Replacements in an antibody Fv modelled against the LytTR-type domain of VPA0021

The starting design was an antibody Fv that lay across several strands and neighbouring loops of its target, the HTH LytTR-type domain of the uncharacterized response regulatory protein VPA0021 from Vibrio parahaemolyticus serotype O3:K6. All structures and effects on binding here were a prediction model's presumably plausible estimates, and none was measured.

Target: IKATQGDDIHLIATSDVLYFKAEEKYVSVYAQQGKGEVQEYLIRTSLKELIGQLNPEQFWQVHRSSVVQVSKISKVNKDFAGRMFVYVGETKLPVSRASQSLFKGM

Starting design: VH: QVQLVQSGAEVKKPGASVKVSCKASGYNFRTRAINWMRQAPGQGLEWMGWISAKKDALTYADKFQGRVTFTLDTSISTAYMELSRLRSDDTAVYYCARDSPDEYSPRFDKWGQGTLVTVSS VL: DVVMTQSPLSLPVTLGQPASISCRSSQSLLAKYGDNQLHWYLQKPGQSPQLLIYLASNRHWGVPDRFSGSGSGTDFTLKISRVEAEDVGVYYCMQGIQEPYTFGQGTKLEIK

Backbone model:
């Protein structure tokens, strides 16, 4: 994946991606190489277009604004109100009610 | 590598104003709020508020409301904190810090080096 | 405002021995989403604070595993299993449950 950080262009392996987050005019990419610190990059695309290019078995849209690499999820939690969250890297991401079924039978 | 580099130390007289800069690098400046804290000599940390390009919003702690102004210049990835009508008990090291990427757990994972502001007559 | 109270305020320890720091809040830090909004920072001599533990029990990237956090609600503990020379500094807990975000008074850890 070709993404930017400041003035630099970076080639990011999809296997290093923790999650994508939709922003107003771009998509943020959060990636971790090995045991390194999580890095933030951006891609000027829509999340919808990006999802169409990703392996749906490896990357799940958990929220209208968030796509996670499933193998990178460390914890899935549901509170007493029935709200679901996934933890990836050091970040907590909400799971939309429509997407909660993705985690059934896990 | 993420860095927050602040402007240099300042000496001010009571009644003056000070403006501290905080230049960010190594991440997308617009995605994370910048929080401001201060630490009086030999004392603990005090939160002053935050400003966010992403949310197009800011908050000032009530204690500083009316005296503090936060601004951003996103073209140079820089946050500013201006404190007016300075008094001697405003003498402190002022820090900028980057907030977490999610909105559920406010915490500061990168801090500037600090800017000493000394207010003396 | 949420008041954060640390104990002890001064903590002399022998190298290689365990250390423990308590942090209590004037109200619960357990958020609606199930996480305790309590974070620990270390300020080494002459440096700015650095994040150690977030959400009560999670180590921030790069933090050695001899640091651990525990607790829930109003009562929290930071533990160092074996103190090293580089652990010297002032430890702060901070609540993120409501603005203004507030810090404990600090615990100064020193090697005796």
């Amino acid at each position: 994946i070709k993404a930017t950080q400041g003035d630099d262009i970076h080639l990011i392996a999809t296997s290093d991606v923790l999650y994508f987050k939709a922003e107003e005019k771009y998509v943020s990419v959060y990636a971790q190489q090995g045991k390194g610190e999580v890095q933030e990059y951006l891609i000027r695309t829509s999340l919808k277009e990006l999802i169409g290019q990703l392996n749906p078995e490896q990357f799940w849209q958990v929220h209208r604004s968030s796509v996670v690499q499933v193998s990178k999820i460390s914890k899935v939690n549901k509170d007493f109100a029935g709200r679901m969250f996934v933890y990836v890297g050091e970040t907590k991401l909400p799971v939309s009610r429509a997407s909660q079924s993705l985690f059934k039978g896990m | 590598q993420v860095q927050l580099v602040q402007s240099g130390a300042e000496v001010k007289k009571p009644g003056a104003s000070v403006k501290v800069s905080c230049k960010a690098s190594g991440y997308n400046f617009r995605t994370r709020a910048i929080n401001w804290m201060r630490q009086a000599p030999g004392q603990g940390l005090e939160w002053m508020g935050w400003i966010s390009a992403k949310k197009d919003a800011l908050t000032y702690a009530d204690k500083f409301q009316g005296r503090v102004t936060f601004t951003l210049d996103t073209s140079i990835s820089t946050a500013y904190m201006e404190l007016s009508r300075l008094r001697s008990d405003d003498t402190a090291v002022y820090y900028c810090a980057r907030d977490s990427p999610d909105e559920y757990s406010p915490r500061f994972d990168k801090w500037g080096q600090g800017t000493l502001v000394t207010v003396s007559s | 405002d949420v008041v954060m109270t640390q104990s002890p305020l001064s903590l002399p320890v022998t190298l290689g021995q365990p250390a423990s720091i308590s942090c209590r809040s004037s109200q619960s830090l357990l958020a609606k989403y199930g996480d305790n909004q309590l974070h620990w920072y270390l300020q080494k001599p002459g440096q700015s604070p650095q994040l150690l533990i977030y959400l009560a029990s999670n180590r921030h990237w790069g933090v050695p595993d001899r640091f651990s956090g525990s607790g829930s609600g109003t009562d929290f503990t930071l533990k160092i299993s074996r103190v090293e020379a580089e652990d010297v500094g002032v430890y702060y807990c901070m609540q993120g449950i409501q603005e203004p975000y507030t810090f404990g008074q600090g615990t100064k850890l020193e090697i005796k």

Binder residues are marked HC (heavy chain) or LC (light chain), unmarked residues belong to the target, and numbering is sequential along each chain. HC R32 and HC R98 formed salt bridges with E40, while in CDR-H3, HC P101, HC D102 and HC Y104 together covered Y30, F85, T91, K92 and P94. CDR-L1 approached R83, Y87 and K92, and CDR-L2 met E90 and the K35–E37 loop. Each design was made from and compared with the baseline, the best design so far, and replacements were carried forward only where stated.

Design 1, HC G26L + HC K54R, changed a glycine whose backbone hydrogen-bonded to Q5 and a lysine that paired with E23 near K21. It was predicted to be harmless. Leucine added packing against Q5, while arginine probably preserved both the attraction to E23 and the repulsion from K21.

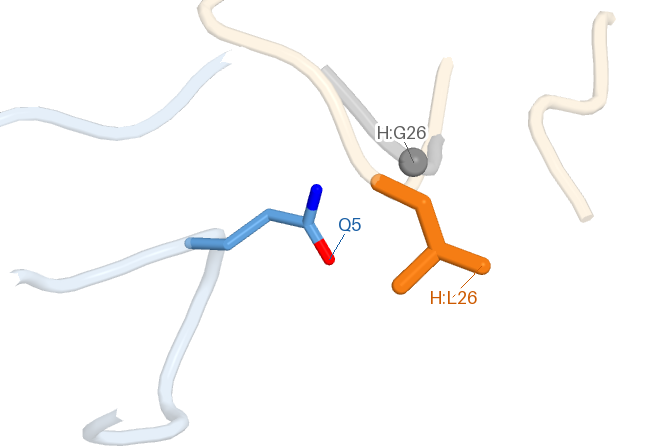
HC G26L beside Q5, with the old residue gray, the new side chain orange and the target residue blue. Only one of the repeated predictions is pictured each time, with dashes for its possible hydrogen bonds; a bond that most other predictions lack is treated as absent in the text.

In design 2, LC K32S + LC R59H replaced a lysine that grazed D79 and R83 and an arginine that grazed E90. Affinity was expected to stay about the same. Both new residues remained marginal contacts, which may explain the tolerance.

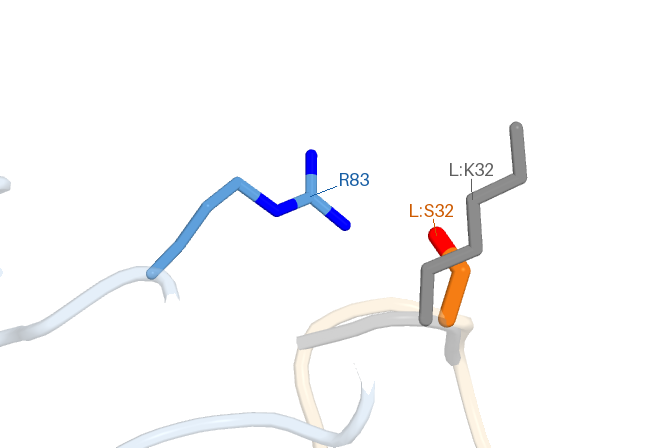
LC K32S beside target R83.

Design 3, LC K32S + LC E99A, changed the same lysine along with a glutamate lacking steady target contact. The pair was predicted to be harmless. Serine hydrogen-bonded to R83, but neighbouring LC Y33 lost its packing there, possibly an even trade.

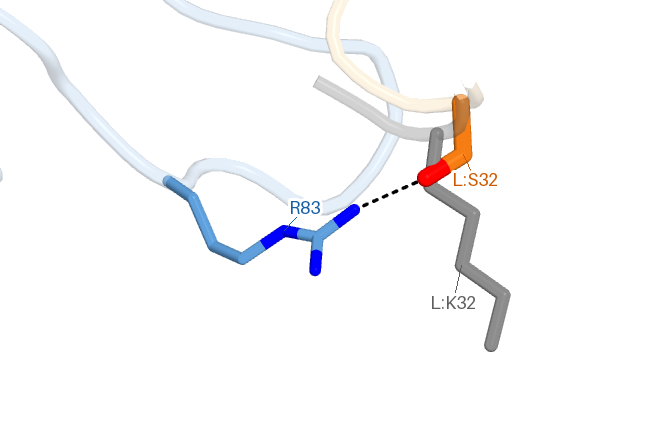
LC K32S with target R83.

Design 4, HC S52L + LC K32S, altered that lysine and a CDR-H2 serine with no regular target partner. It was expected to reduce affinity greatly. The complex could not be modelled reliably, leaving no contacts to explain the result.

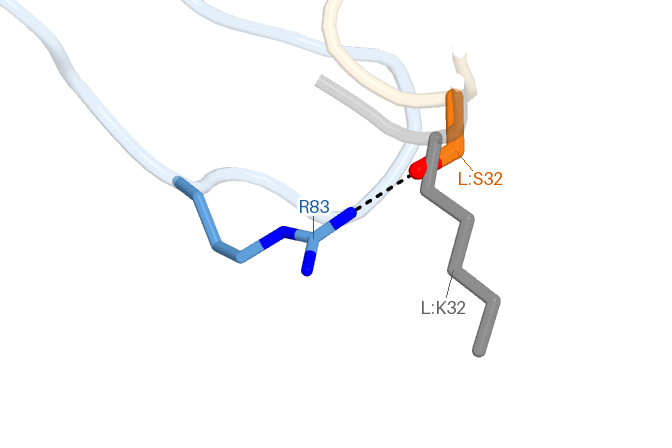
Target R83 near LC K32S.

In design 5, HC D99N + LC K32S, the lysine's replacement accompanied neutralization of a CDR-H3 aspartate without steady target contact. This was predicted to be helpful and became the baseline. LC S32 packed against F80 and hydrogen-bonded to R83, while HC N99 found no partner. Removing a negative charge might have settled CDR-H3, but neither replacement was tested alone.

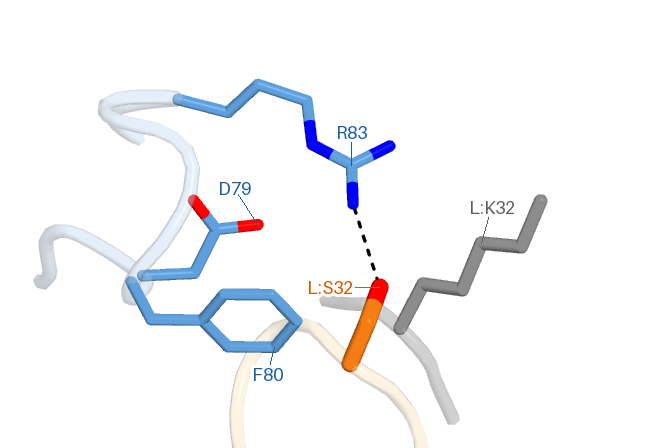
LC K32S with target D79, F80 and R83.

Design 6, HC R107N + LC H60R, changed two residues that hydrogen-bonded to E90, the arginine to its backbone. Little change in affinity was expected. Asparagine lost the contact, but LC R60 formed salt bridges with E37 and E90, perhaps compensating.

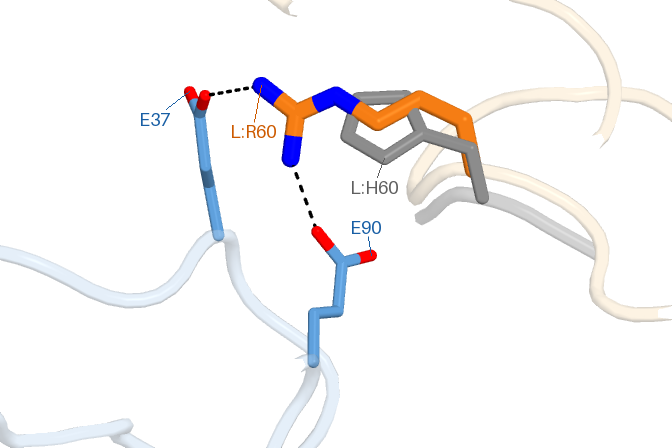
LC H60R with target E37 and E90.

HC Y27N + HC D102W, design 7, replaced a tyrosine resting on E40 and an aspartate that lay against T91 and K92 and bonded to the K92 backbone. It was predicted to be very harmful. Asparagine scarcely reached E40, and tryptophan packed against P94, which HC Y104 lost. Either weaker E40 packing or crowding in CDR-H3 could have been responsible.

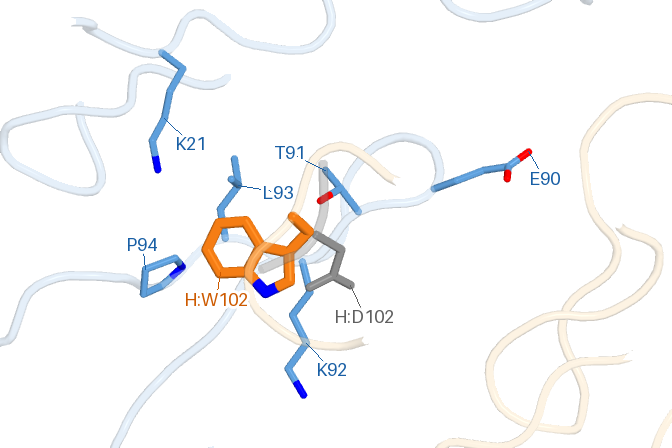
HC D102W with target T91, K92 and P94.

Design 8, HC S52L + HC S100A, replaced two serines that did not consistently touch the target. The exchange was predicted to be harmless. Neither new residue made contact, and nearby shifts, including a salt bridge gained at K21 and packing lost at Y30, apparently balanced out.

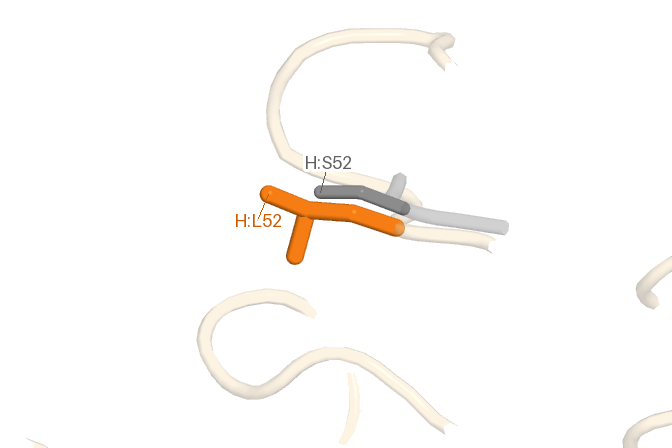
HC S52L, with no target residue near enough to draw.

In design 9, HC T31I + LC S32G, the threonine had packed against E23 and Y26, and the serine had engaged F80 and R83. Predicted affinity hardly moved. Isoleucine kept both contacts, whereas glycine only brushed D79 and F80, suggesting that the serine's hydrogen bond was dispensable.

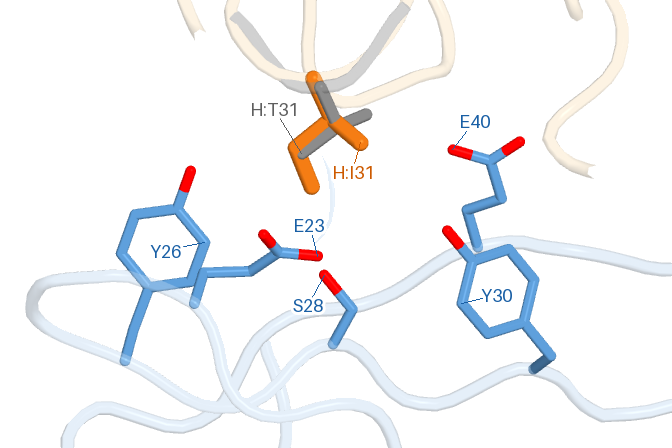
HC T31I with target E23 and Y26.

Design 10, LC A31D + LC I97V, involved two positions without stable target contacts. It was predicted to be harmless. Both new residues also stayed out of contact, probably explaining why the added charge and shorter side chain mattered little.

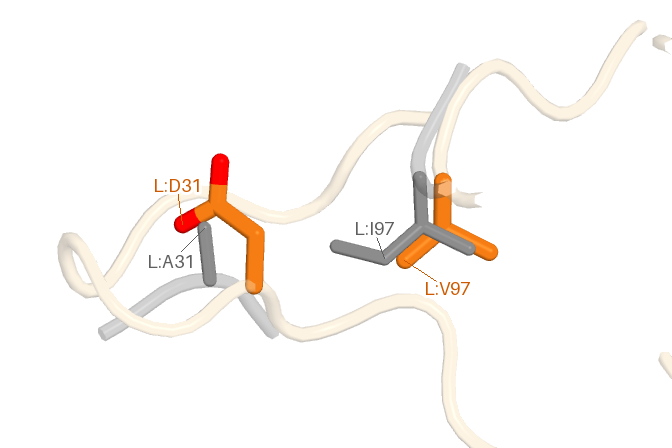
LC A31D + LC I97V, with no target residue in drawing range.

Design 11, HC G26S + HC P101F, changed a glycine now skimming Q5 and a proline lying against Y30. Affinity was expected to remain similar. Phenylalanine reached Y30, V38 and E40, but HC R32 lost its salt bridge to E40, which may have cancelled the extra packing.

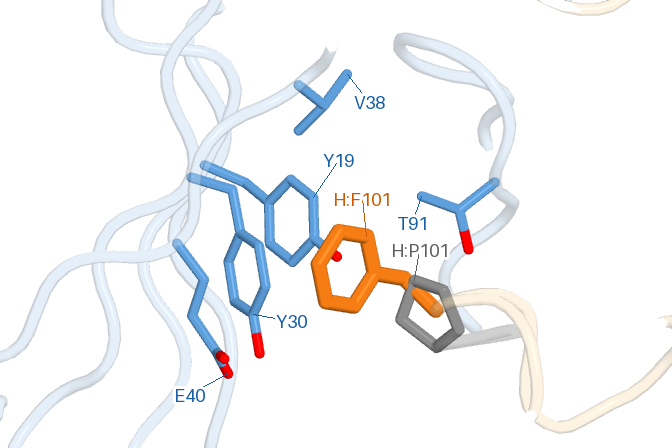
HC P101F with target Y30, V38, E40 and T91.

In design 12, HC N28P + LC W61Q replaced an asparagine hydrogen-bonded to Y26 and a tryptophan that bonded to the K35 and G36 backbone and covered G36 and E37. This was expected to reduce affinity. Proline packed against E40, Y41 and L42 instead, while glutamine made hydrogen bonds but lost the loop packing. The missing Y26 bond and the missing ring were both plausible causes.

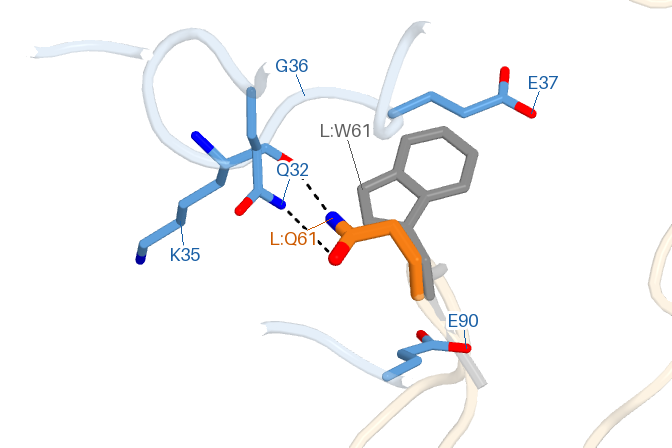
LC W61Q with target Q32, K35, G36, E37 and E90.

Design 13, HC P106K + LC I97V, changed a CDR-H3 proline and a CDR-L3 isoleucine, neither in steady contact with the target. It was expected to enhance affinity, and both replacements entered the baseline. Neither new residue engaged the target, although LC Y33 and LC D35 gained contacts with K92, so the benefit was presumably indirect.

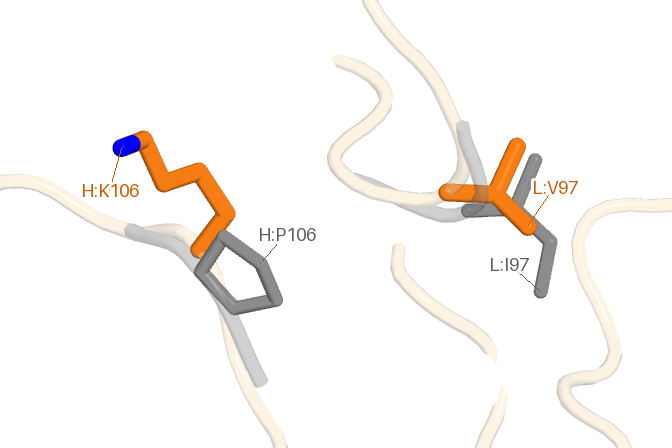
HC P106K + LC I97V, with no target residue near enough to draw.

HC R32K + HC S52L, design 14, replaced an arginine paired with E40 and the noncontacting CDR-H2 serine. The combination was predicted to be helpful and became the baseline. Lysine kept the salt bridge and added a hydrogen bond to Y30, while leucine made no steady contact. The HC N28 backbone bonded to E40 as HC R98 released it, and HC E103 paired with K21. The smaller cation may have fitted better, though its contribution was not isolated.

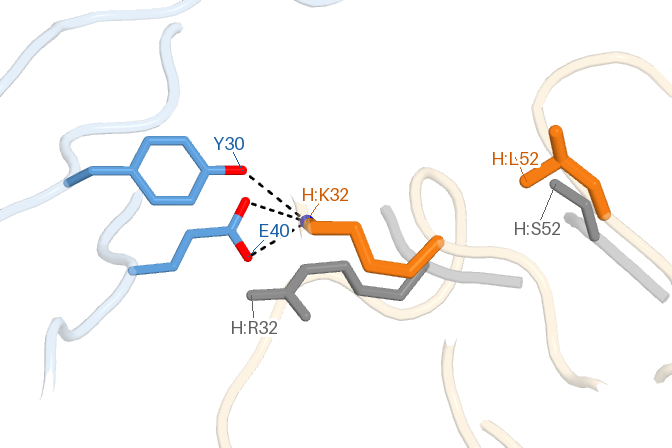
HC R32K + HC S52L with target Y30 and E40.

Design 15, LC H60N + LC W61T, exchanged the histidine on E90 and the tryptophan on the K35–E37 loop. A large reduction in affinity was expected. No dependable binding arrangement emerged, possibly because two small side chains could not supply the packing of the rings.

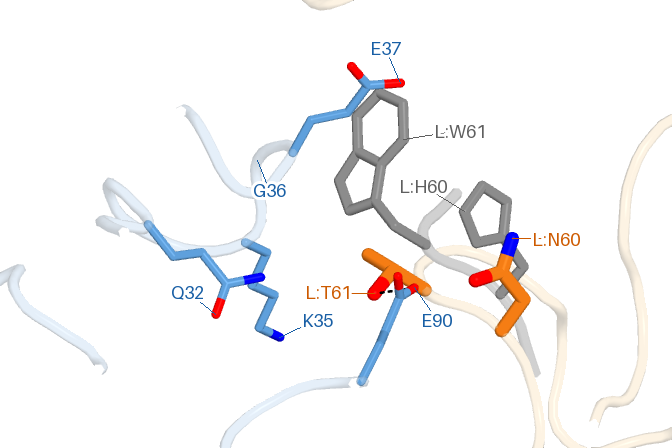
LC H60N + LC W61T with target K35, G36, E37 and E90.

In design 16, HC G26T + LC H60R, the glycine had lightly touched Q5 and E40, and the histidine had bonded to E90. It was predicted to be slightly harmful. Threonine packed against Q5 and arginine formed a salt bridge with E90, but HC N28 lost Y26 and L42, perhaps outweighing those gains.

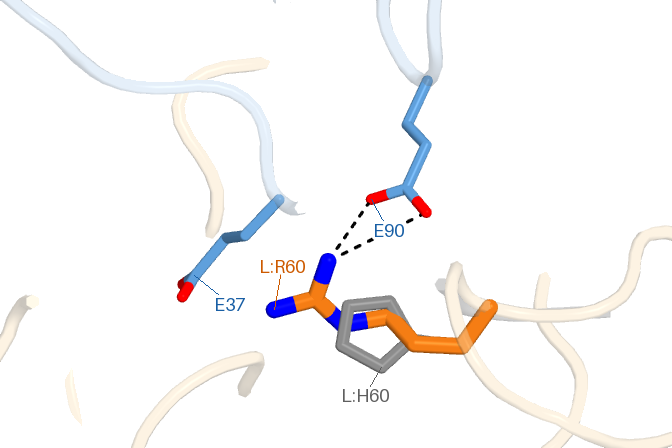
LC H60R near target E37 and E90.

Design 17, HC N28I + HC K32S, replaced the asparagine contacting Y26, E40 and L42 and the lysine linking Y30 and E40. It was predicted to be harmful. Isoleucine retained only packing against Y26, and serine lost contact. HC R98 regained E40, which apparently could not offset the missing polar bonds.

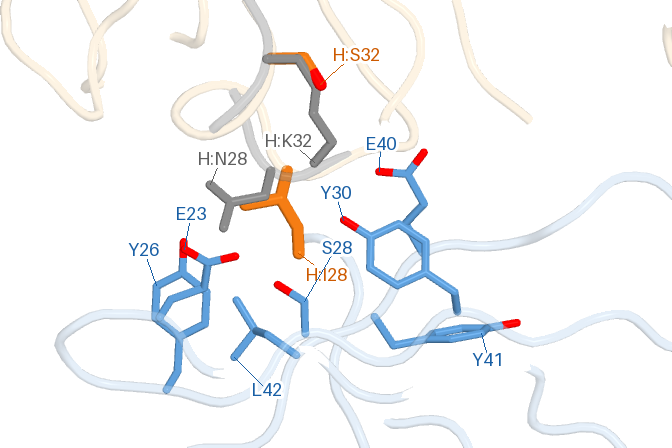
HC N28I + HC K32S with target Y26, Y30, E40 and L42.

Design 18, HC K32R + LC S32Y, changed that same lysine and a serine now only brushing D79 and R83. Affinity was expected to fall sharply. Tyrosine packed against and bonded to R83, while arginine kept E40 but lost Y30. HC N28 also let go of E40 and L42, and HC E103 of K21. Since earlier baselines accommodated HC R32, the bulky tyrosine may have shared the blame.

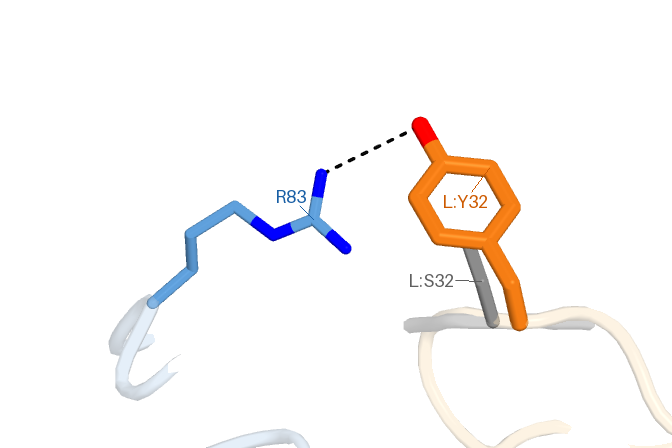
LC S32Y beside target R83.

The best overall was design 14, carrying HC R32K + HC S52L + HC D99N + HC P106K + LC K32S + LC I97V. Its interface was modelled with confidence, and its replacements were together expected to enhance affinity greatly over the start.

Final design: VH: QVQLVQSGAEVKKPGASVKVSCKASGYNFRTKAINWMRQAPGQGLEWMGWILAKKDALTYADKFQGRVTFTLDTSISTAYMELSRLRSDDTAVYYCARNSPDEYSKRFDKWGQGTLVTVSS VL: DVVMTQSPLSLPVTLGQPASISCRSSQSLLASYGDNQLHWYLQKPGQSPQLLIYLASNRHWGVPDRFSGSGSGTDFTLKISRVEAEDVGVYYCMQGVQEPYTFGQGTKLEIK

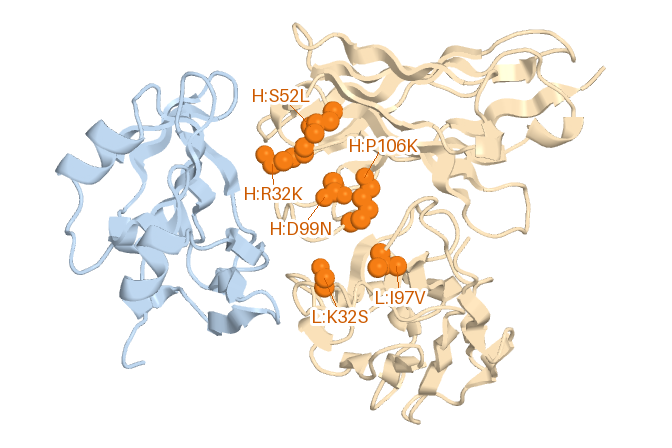
The whole final complex, with the target pale blue, the binder pale orange and side chains differing from the start as orange spheres.

Overall, the predictions favored polar partners for Y26, Y30 and E40, namely asparagine at HC 28 and lysine at HC 32. They also favored keeping aspartate at HC 102 against the K92 backbone, tyrosine at HC 104 over F85 and P94, aspartate at LC 35 between Y87 and K92, and tryptophan at LC 61 on the K35–E37 loop. Histidine at LC 60 suited E90, with arginine offering no evident advantage, and a small residue suited LC 32. Every predicted gain included a replacement without steady target contact, so supporting loop positions merited attention, whereas extra packing at HC 26 or HC 101 came with no gain. Although all replacements were made in pairs, the predictions argued against bulky aromatics at HC 102 or LC 32, nonpolar residues at HC 28, loss of the charge at HC 32, and smaller polar residues in place of LC W61.